Mutating a minibinder against the resolvase RecU

Our target was the Holliday junction resolvase RecU from Enterococcus.

Target sequence: MNQFYRAKGFGVVEKIPNGTKTIRQGGRQIIVRDSKTGCDFIGHLDGKPIAFDCKLTANKTNFPFGSGKVVTVKPHQKEFLKAFKETGGQSFLLIALENGRRSFLVDIDEYLISEKQLLADGRKSFPLVWLEAFEVDQVNGIVDYRKNIIEYMN

Starting minibinder: MSEEEEKEFEELKKKTKKKIRRFLRLGYFIPAESAAARLLRRFKVANADKENFEETYKELEKELDELLEKGKKEYEEREKEKNQ

In silico complex, binder last:
């Protein structure tokens, strides 16, 4: 599971639990959804709303698209992340290979366009070499996605 | 930038250009463009307050745009030959 990081002076990101309870507090909101959520994490960073979904695999060399009932990024997740971005937010997939040893942050639009193109080219996965453009640093085994997200905002 | 910082950026630029060429050979245009954009953003962060920033930024942008265009054309030509 991805470690939650509190942004230093810029905002906060919280994991959305798979529950039925909504928790709201002053200047901070924690949204608890049903077992089908649109994303894993939601919050704000540097004054901008952010949302992302984490996808973990043991694979070393590729991230599979999946198919049918085992599709890796579900249609409702794609729909939520797209809508979140279209309404002013920033939306990402945080992809982890080797059970979290390497992580890659991909904007939802780049993911969707590339998934379509790679499928059309006959591929069943994002190869590691493709993902390497999006790699995220880890500090003491903790994924430092804030730097990459801020770079998208500029 | 200090002399050390300039060396570090030039090494990053070399590594990034190598990655871009590899992406373009494979037809991975979105990763190639993303790598170029990230290099430009890092240049901007490091140099935005410098007197000659606008000129040097435009030079880097042009260099990367030419690299991207060349690689895309070469890829398209190879794919065209495969289909003949």
């Amino acid at each position: 599971m991805n470690q939650f990081y509190r942004a230093k002076g810029f905002g906060v990101v919280e994991k959305i639990p798979n529950g039925t309870k909504t928790i709201r507090q002053g200047g901070r909101q924690i949204i608890v959804r049903d077992s089908k959520t649109g994303c894993d994490f939601i919050g704000h960073l540097d004054g901008k709303p952010i949302a992302f979904d984490c996808k973990l695999t043991a694979n070393k060399t590729n991230f599979p698209f999946g198919s049918g009932k085992v599709v890796t990024v579900k249609p409702h997740q794609k729909e939520f992340l797209k809508a979140f971005k279209e309404t002013g937010g920033q939306s990402f997939l945080l992809i982890a290979l080797e059970n979290g040893r390497r992580s890659f942050l991909v904007d939802i639009d780049e993911y969707l366009i590339s998934e379509k193109q790679l499928l059309a080219d006959g591929r069943k996965s994002f190869p590691l070499v493709w993902l390497e453009a999006f790699e995220v640093d880890q500090v003491n085994g903790i994924v430092d996605y804030r730097k990459n997200i801020i770079e998208y905002m500029n | 930038m200090s002399e050390e910082e300039e060396k570090e950026f030039e090494e990053l630029k070399k590594k990034t250009k190598k990655k871009i060429r590899r992406f373009l050979r494979l037809g991975y245009f979105i990763p190639a463009e993303s790598a170029a954009a990230r290099l430009l953003r890092r240049f901007k962060v490091a140099n935005a307050d410098k007197e000659n920033f606008e000129e040097t930024y435009k030079e880097l942008e042009k260099e990367l745009d030419e690299l991207l265009e060349k690689g895309k054309k070469e890829y398209e030509e190879r794919e065209k030959e495969k289909n003949q």

All the structures and binding effects described here were predicted by computer, and none was measured in the laboratory.

We began with Arg22Ile/Phe23Glu/Arg41Thr, and predicted affinity fell sharply. In the binder's first helix, Arg22 and Phe23 had rested on target Val129, with Phe23 also reaching Ala133. Arg41, in the second helix, had hydrogen-bonded to the backbone of target Glu151. The variant could not be placed reliably, perhaps because glutamate brought a charge onto a nonpolar patch.

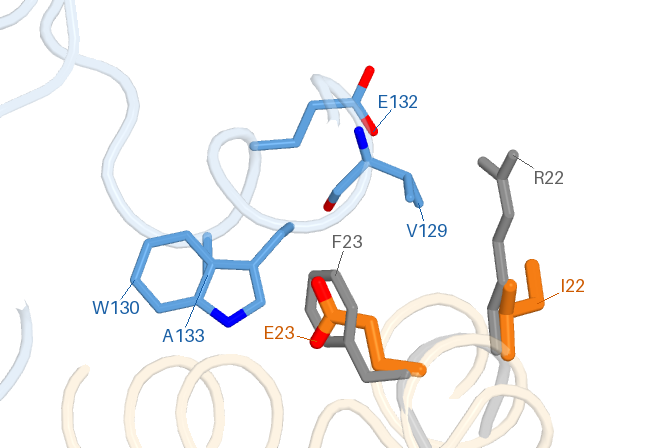
Phe23Glu and Arg22Ile laid onto the parent's pose near target Val129 and Ala133, with old side chains gray, new ones orange and target residues blue. Throughout, dashed lines are the polar contacts of just the one model drawn; the description keeps to bonds found in a majority of the models.

Arg22Lys/Ile30Pro, also made from the starting sequence, was predicted to bind much worse, with no dependable pose. Lysine kept the charge beside target Val129, but proline replaced a second-helix isoleucine that had packed against target Glu110 and Ile113. Next to the binder's existing Pro31, it may also have distorted the helix.

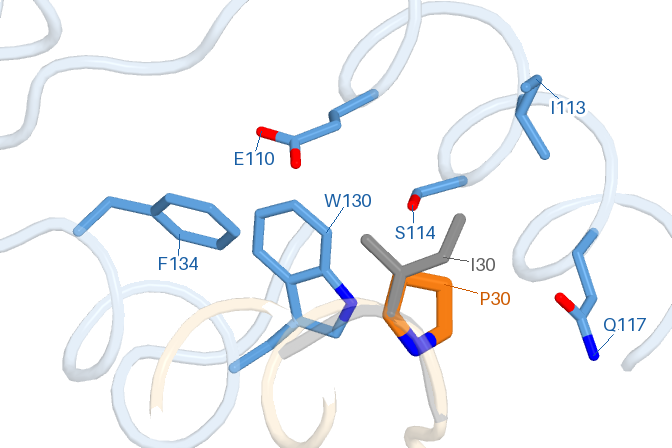
Ile30Pro laid onto the parent's pose near target Glu110 and Ile113.

With Phe23Glu/Ser34Gln, predicted affinity fell and the binding position was uncertain. Glutamate again replaced the ring lying on target Val129 and Ala133, while glutamine lengthened a second-helix side chain touching target Phe134. Either could have been responsible.

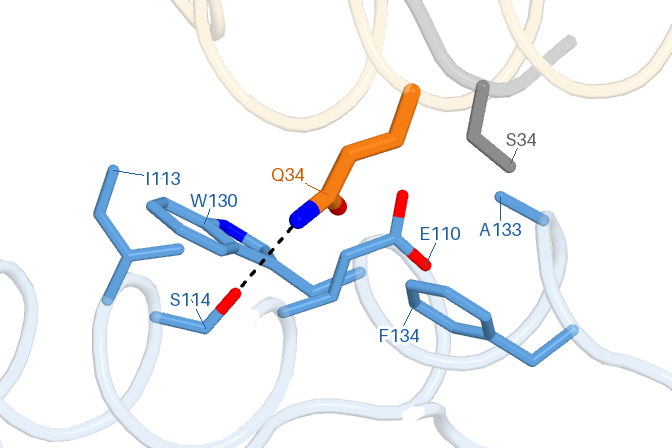
Ser34Gln with target Glu110, Ala133 and Phe134.

The next step, Tyr28Ile/Ser34Met/Arg41Asn, was predicted to be strongly deleterious. From the loop between the binder's helices, Tyr28 had packed on target Pro127, Val129 and Trp130 and hydrogen-bonded to Arg123. Isoleucine offers neither a ring nor a hydroxyl. That was a plausible cost, although the residues facing target Phe134 and Glu151 changed too, and no clear pose emerged.

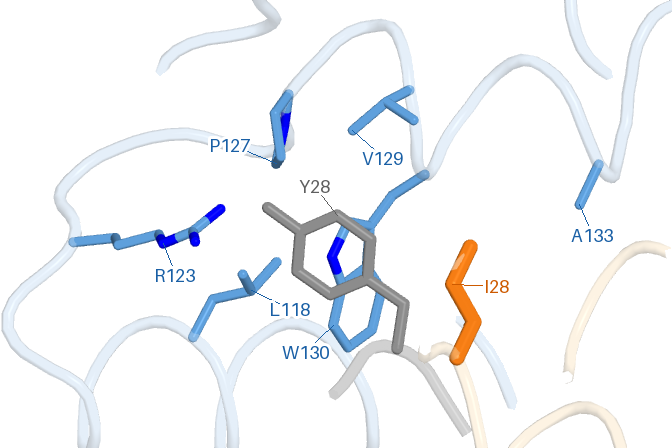
Tyr28Ile with target Arg123, Pro127, Val129 and Trp130.

For Arg22Gln/Pro31Leu/Arg42Met, predicted affinity dropped steeply and the complex was poorly defined. Methionine removed a positive charge close to target Lys147, which might have been expected to help. However, the binder also gave up Arg22 on target Val129 and Pro31 on Trp130 and Phe134, aromatic residues that a compact proline ring can fit snugly.

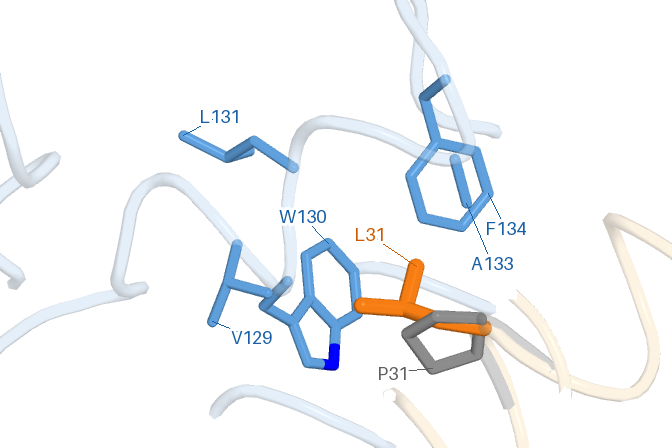
Pro31Leu laid onto the parent's pose near target Trp130 and Phe134.

Tyr28Val/Ser34Met/Arg38Gln was predicted to bind far worse, without a trustworthy pose. Besides the loop tyrosine and the serine on target Phe134, it replaced second-helix Arg38, which had hydrogen-bonded to the backbone of target Ala133 and formed a salt bridge with Glu151. Neutral glutamine cannot make that bridge. The starting design remained the parent sequence.

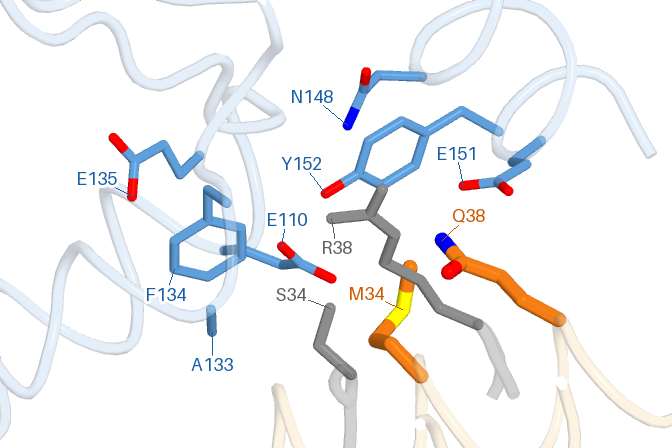
Arg38Gln and Ser34Met with target Ala133, Phe134 and Glu151.

Then came Phe23Met/Ser34Asn, and predicted affinity rose markedly. Flexible, nonpolar methionine kept the packing on target Val129 and Ala133 and extended it to Glu132. Asparagine stayed against target Phe134 while adding a hydrogen bond to Glu110, and the binder's Arg38 gained one to the backbone of target Glu135. Both mutations seemed to add to existing contacts, though their shares could not be separated. This became the parent sequence.

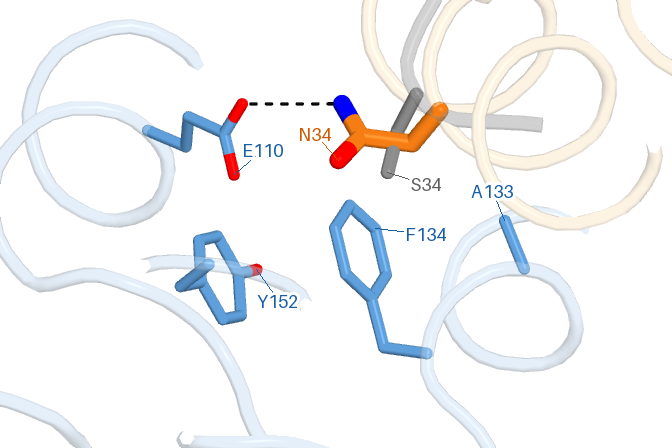
Ser34Asn with target Glu110 and Phe134.

On that background, Met23Leu/Pro31Gly/Asn34Ser was predicted to be highly deleterious, and the binder found no convincing position. Serine restored the residue that had lacked the bond to target Glu110, and leucine put a branched chain beside Val129. Glycine left no side chain for target Trp130 and Phe134, and probably loosened the helix too.

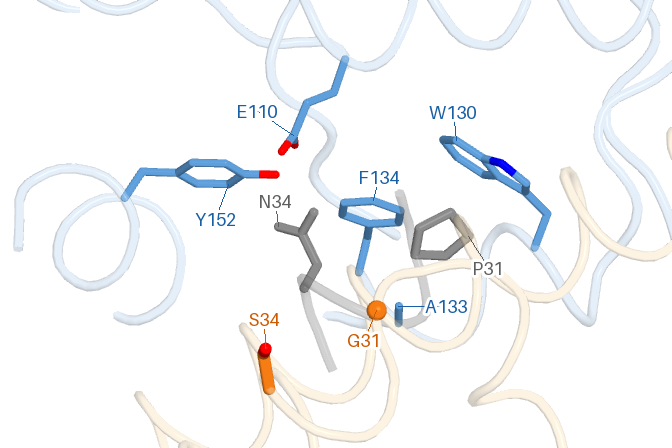
Asn34Ser and Pro31Gly laid onto the parent's pose near target Glu110, Trp130 and Phe134.

Ile30Asn/Pro31Phe lowered predicted affinity greatly. Asparagine made the residue facing target Ile113 polar, while phenylalanine demanded much more room than proline beside Trp130 and Phe134. With the pose unresolved, lost nonpolar packing and crowding were only possible explanations.

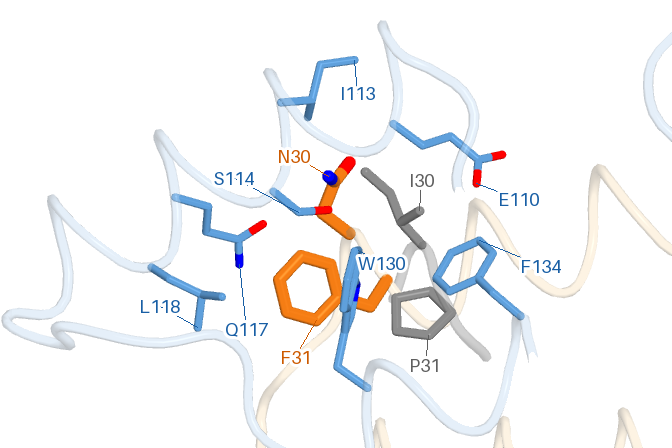
Pro31Phe and Ile30Asn with target Ile113, Trp130 and Phe134.

Pro31Ala/Ala35Lys/Arg41Lys was predicted to bind much worse, with no reliable placement. Lysines replaced Ala35, which had only grazed target Ala133, and Arg41, which now simply packed on target Glu151. Small, large and branched replacements for Pro31 had all accompanied predicted losses, suggesting that its particular shape mattered, though it was never mutated alone.

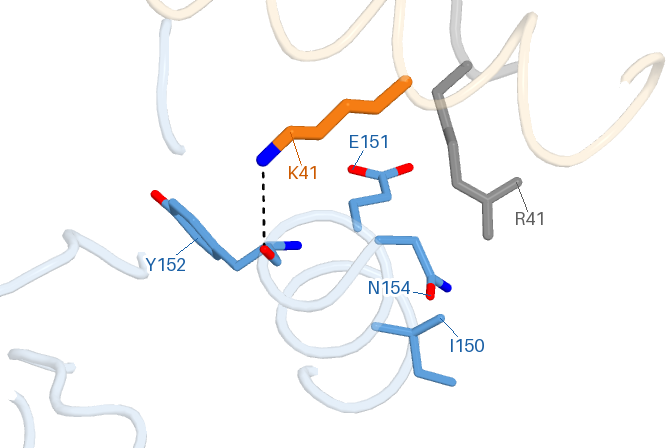
Arg41Lys with target Ile150, Glu151 and Asn154.

Lys13Arg/Arg41Ile was predicted to be beneficial. Position 13, in the first helix, had no lasting contact with the target before or after. Isoleucine 41 kept the packing on target Glu151 and also reached Asn154, while the binder's Arg38 lost its bond to target Glu135. The added packing may have helped, but the contacts did not fully explain the gain. Both mutations entered the parent sequence.

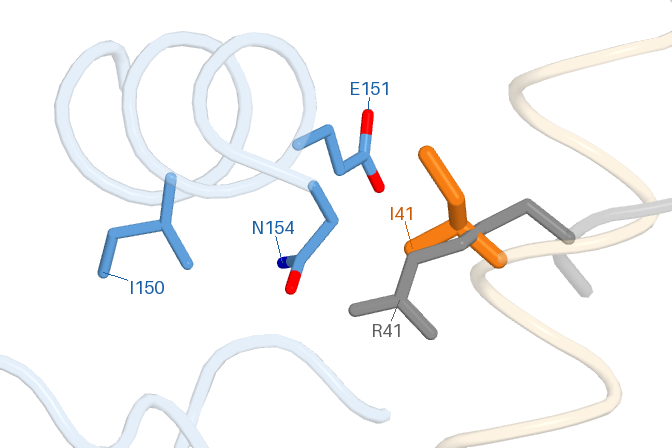
Arg41Ile with target Glu151 and Asn154.

With Lys19Met/Leu26Val/Ala46Asn, predicted affinity fell a long way and the pose became uncertain. In the first helix, Lys19 had just brushed target Glu132, and Leu26 had leaned on Val129. Second-helix Ala46 had made no regular contact. Lost charge attraction, valine's shorter reach or less stable helices could each have contributed.

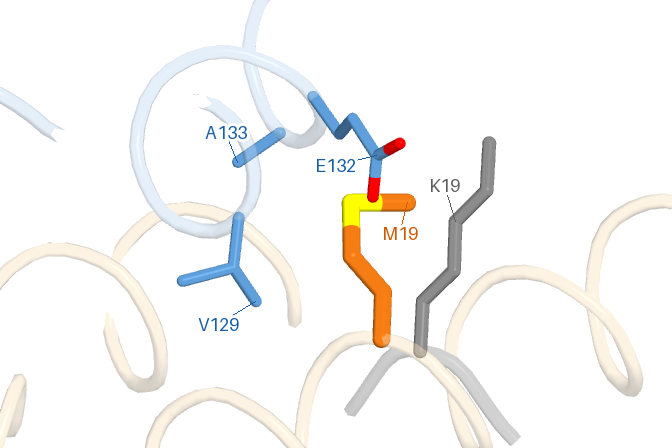
Lys19Met with target Val129, Glu132 and Ala133.

Met23Ile/Ile30Ala was also predicted to be strongly deleterious, leaving no well-defined complex. Both positions stayed nonpolar, so shape and size were the likelier issues. Isoleucine is stiffer and shorter than the methionine that had spanned target Val129, Glu132 and Ala133, and alanine offered much less surface to Glu110 and Ile113.

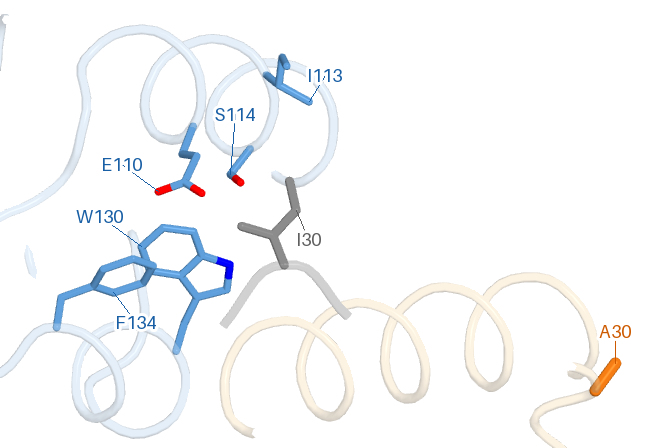
Ile30Ala laid onto the parent's pose near target Glu110 and Ile113.

Asn34Arg/Ala35Trp/Ile41Arg raised predicted affinity. Arg34 gave up the hydrogen bond to target Glu110 but formed a salt bridge with Glu151 and packed along Ala133, Phe134 and Tyr152. Trp35 covered target Glu132 and Ala133, where alanine had hardly made contact. The restored Arg41 touched target Glu151 but not Asn154. Meanwhile, the binder's Met23 left target Glu132 and Ala133, and its Leu26 left Val129. The second helix's gains apparently outweighed these losses, and the variant became the parent sequence.

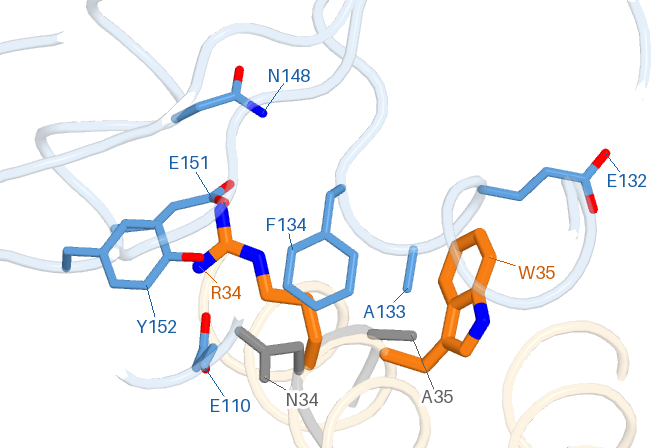
Asn34Arg and Ala35Trp with target Glu132, Ala133, Phe134, Glu151 and Tyr152.

Arg34Met/Arg38Glu/Arg41Leu was predicted to bind far worse and could not be positioned with confidence. Methionine could not keep Arg34's salt bridge, and glutamate could not donate Arg38's hydrogen bond to the backbone of target Ala133. With Arg41 gone from target Glu151 as well, a positive helix face had turned negative, probably repelling this acidic region.

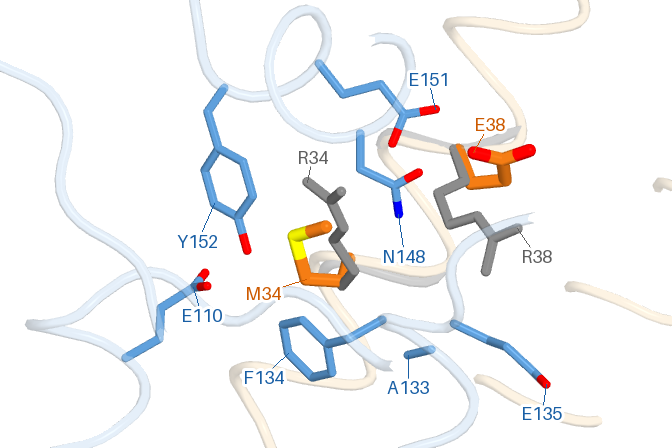
Arg34Met and Arg38Glu laid onto the parent's pose near target Ala133, Glu135 and Glu151.

For Tyr28Asn/Arg34Gln, predicted affinity fell sharply and the binder adopted a different pose. Tyr28 had packed on target Leu118, Pro127 and Trp130 and bonded to Arg123, whereas Asn28 touched Ile113 and hydrogen-bonded to Ser114. Gln34 made no persistent contact, losing the salt bridge and packing of Arg34. Removing both anchors presumably let the binder shift.

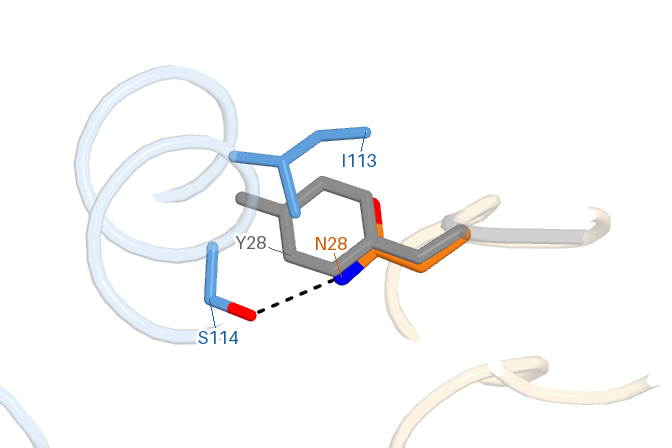
Tyr28Asn with target Ile113 and Ser114, the old binder laid onto the new pose.

The best design was therefore the one produced by Asn34Arg/Ala35Trp/Ile41Arg. It differed from the start by Lys13Arg/Phe23Met/Ser34Arg/Ala35Trp and was predicted to bind far better, with a confidently modelled interface.

Final sequence: MSEEEEKEFEELRKKTKKKIRRMLRLGYFIPAERWAARLLRRFKVANADKENFEETYKELEKELDELLEKGKKEYEEREKEKNQ

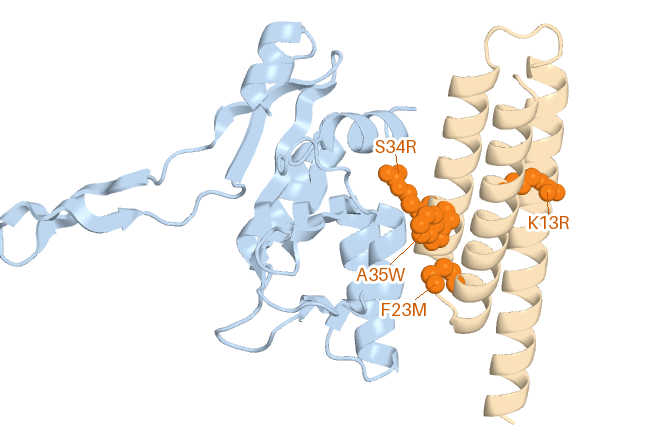
The whole final complex, with the target pale blue, the binder pale orange and side chains that differ from the start as orange spheres.

So what did this target want? Every step changed several residues, so the lessons for single positions are inferences. The predictions favored a nonpolar core, with binder Tyr28 packing on target Leu118, Pro127 and Trp130 while its hydroxyl reached Arg123, Ile30 against target Ile113, and Pro31 against target Trp130 and Phe134. Beside target Val129, they favored keeping Arg22 and placing a flexible methionine at binder position 23.

Along the second helix, the predictions favored long side chains that combined packing with hydrogen bonding or positive charge: Arg34 lying on target Phe134 and Tyr152 and pairing with Glu151, and Arg38 bonding to the backbone of target Ala133. Binder position 35 accommodated a broad tryptophan over target Glu132 and Ala133, while position 41 accepted either arginine or isoleucine against Glu151. The predictions argued against glutamate at binder position 23 or 38, against stripping positive charge from the second helix, and against replacing Tyr28, Ile30 or Pro31.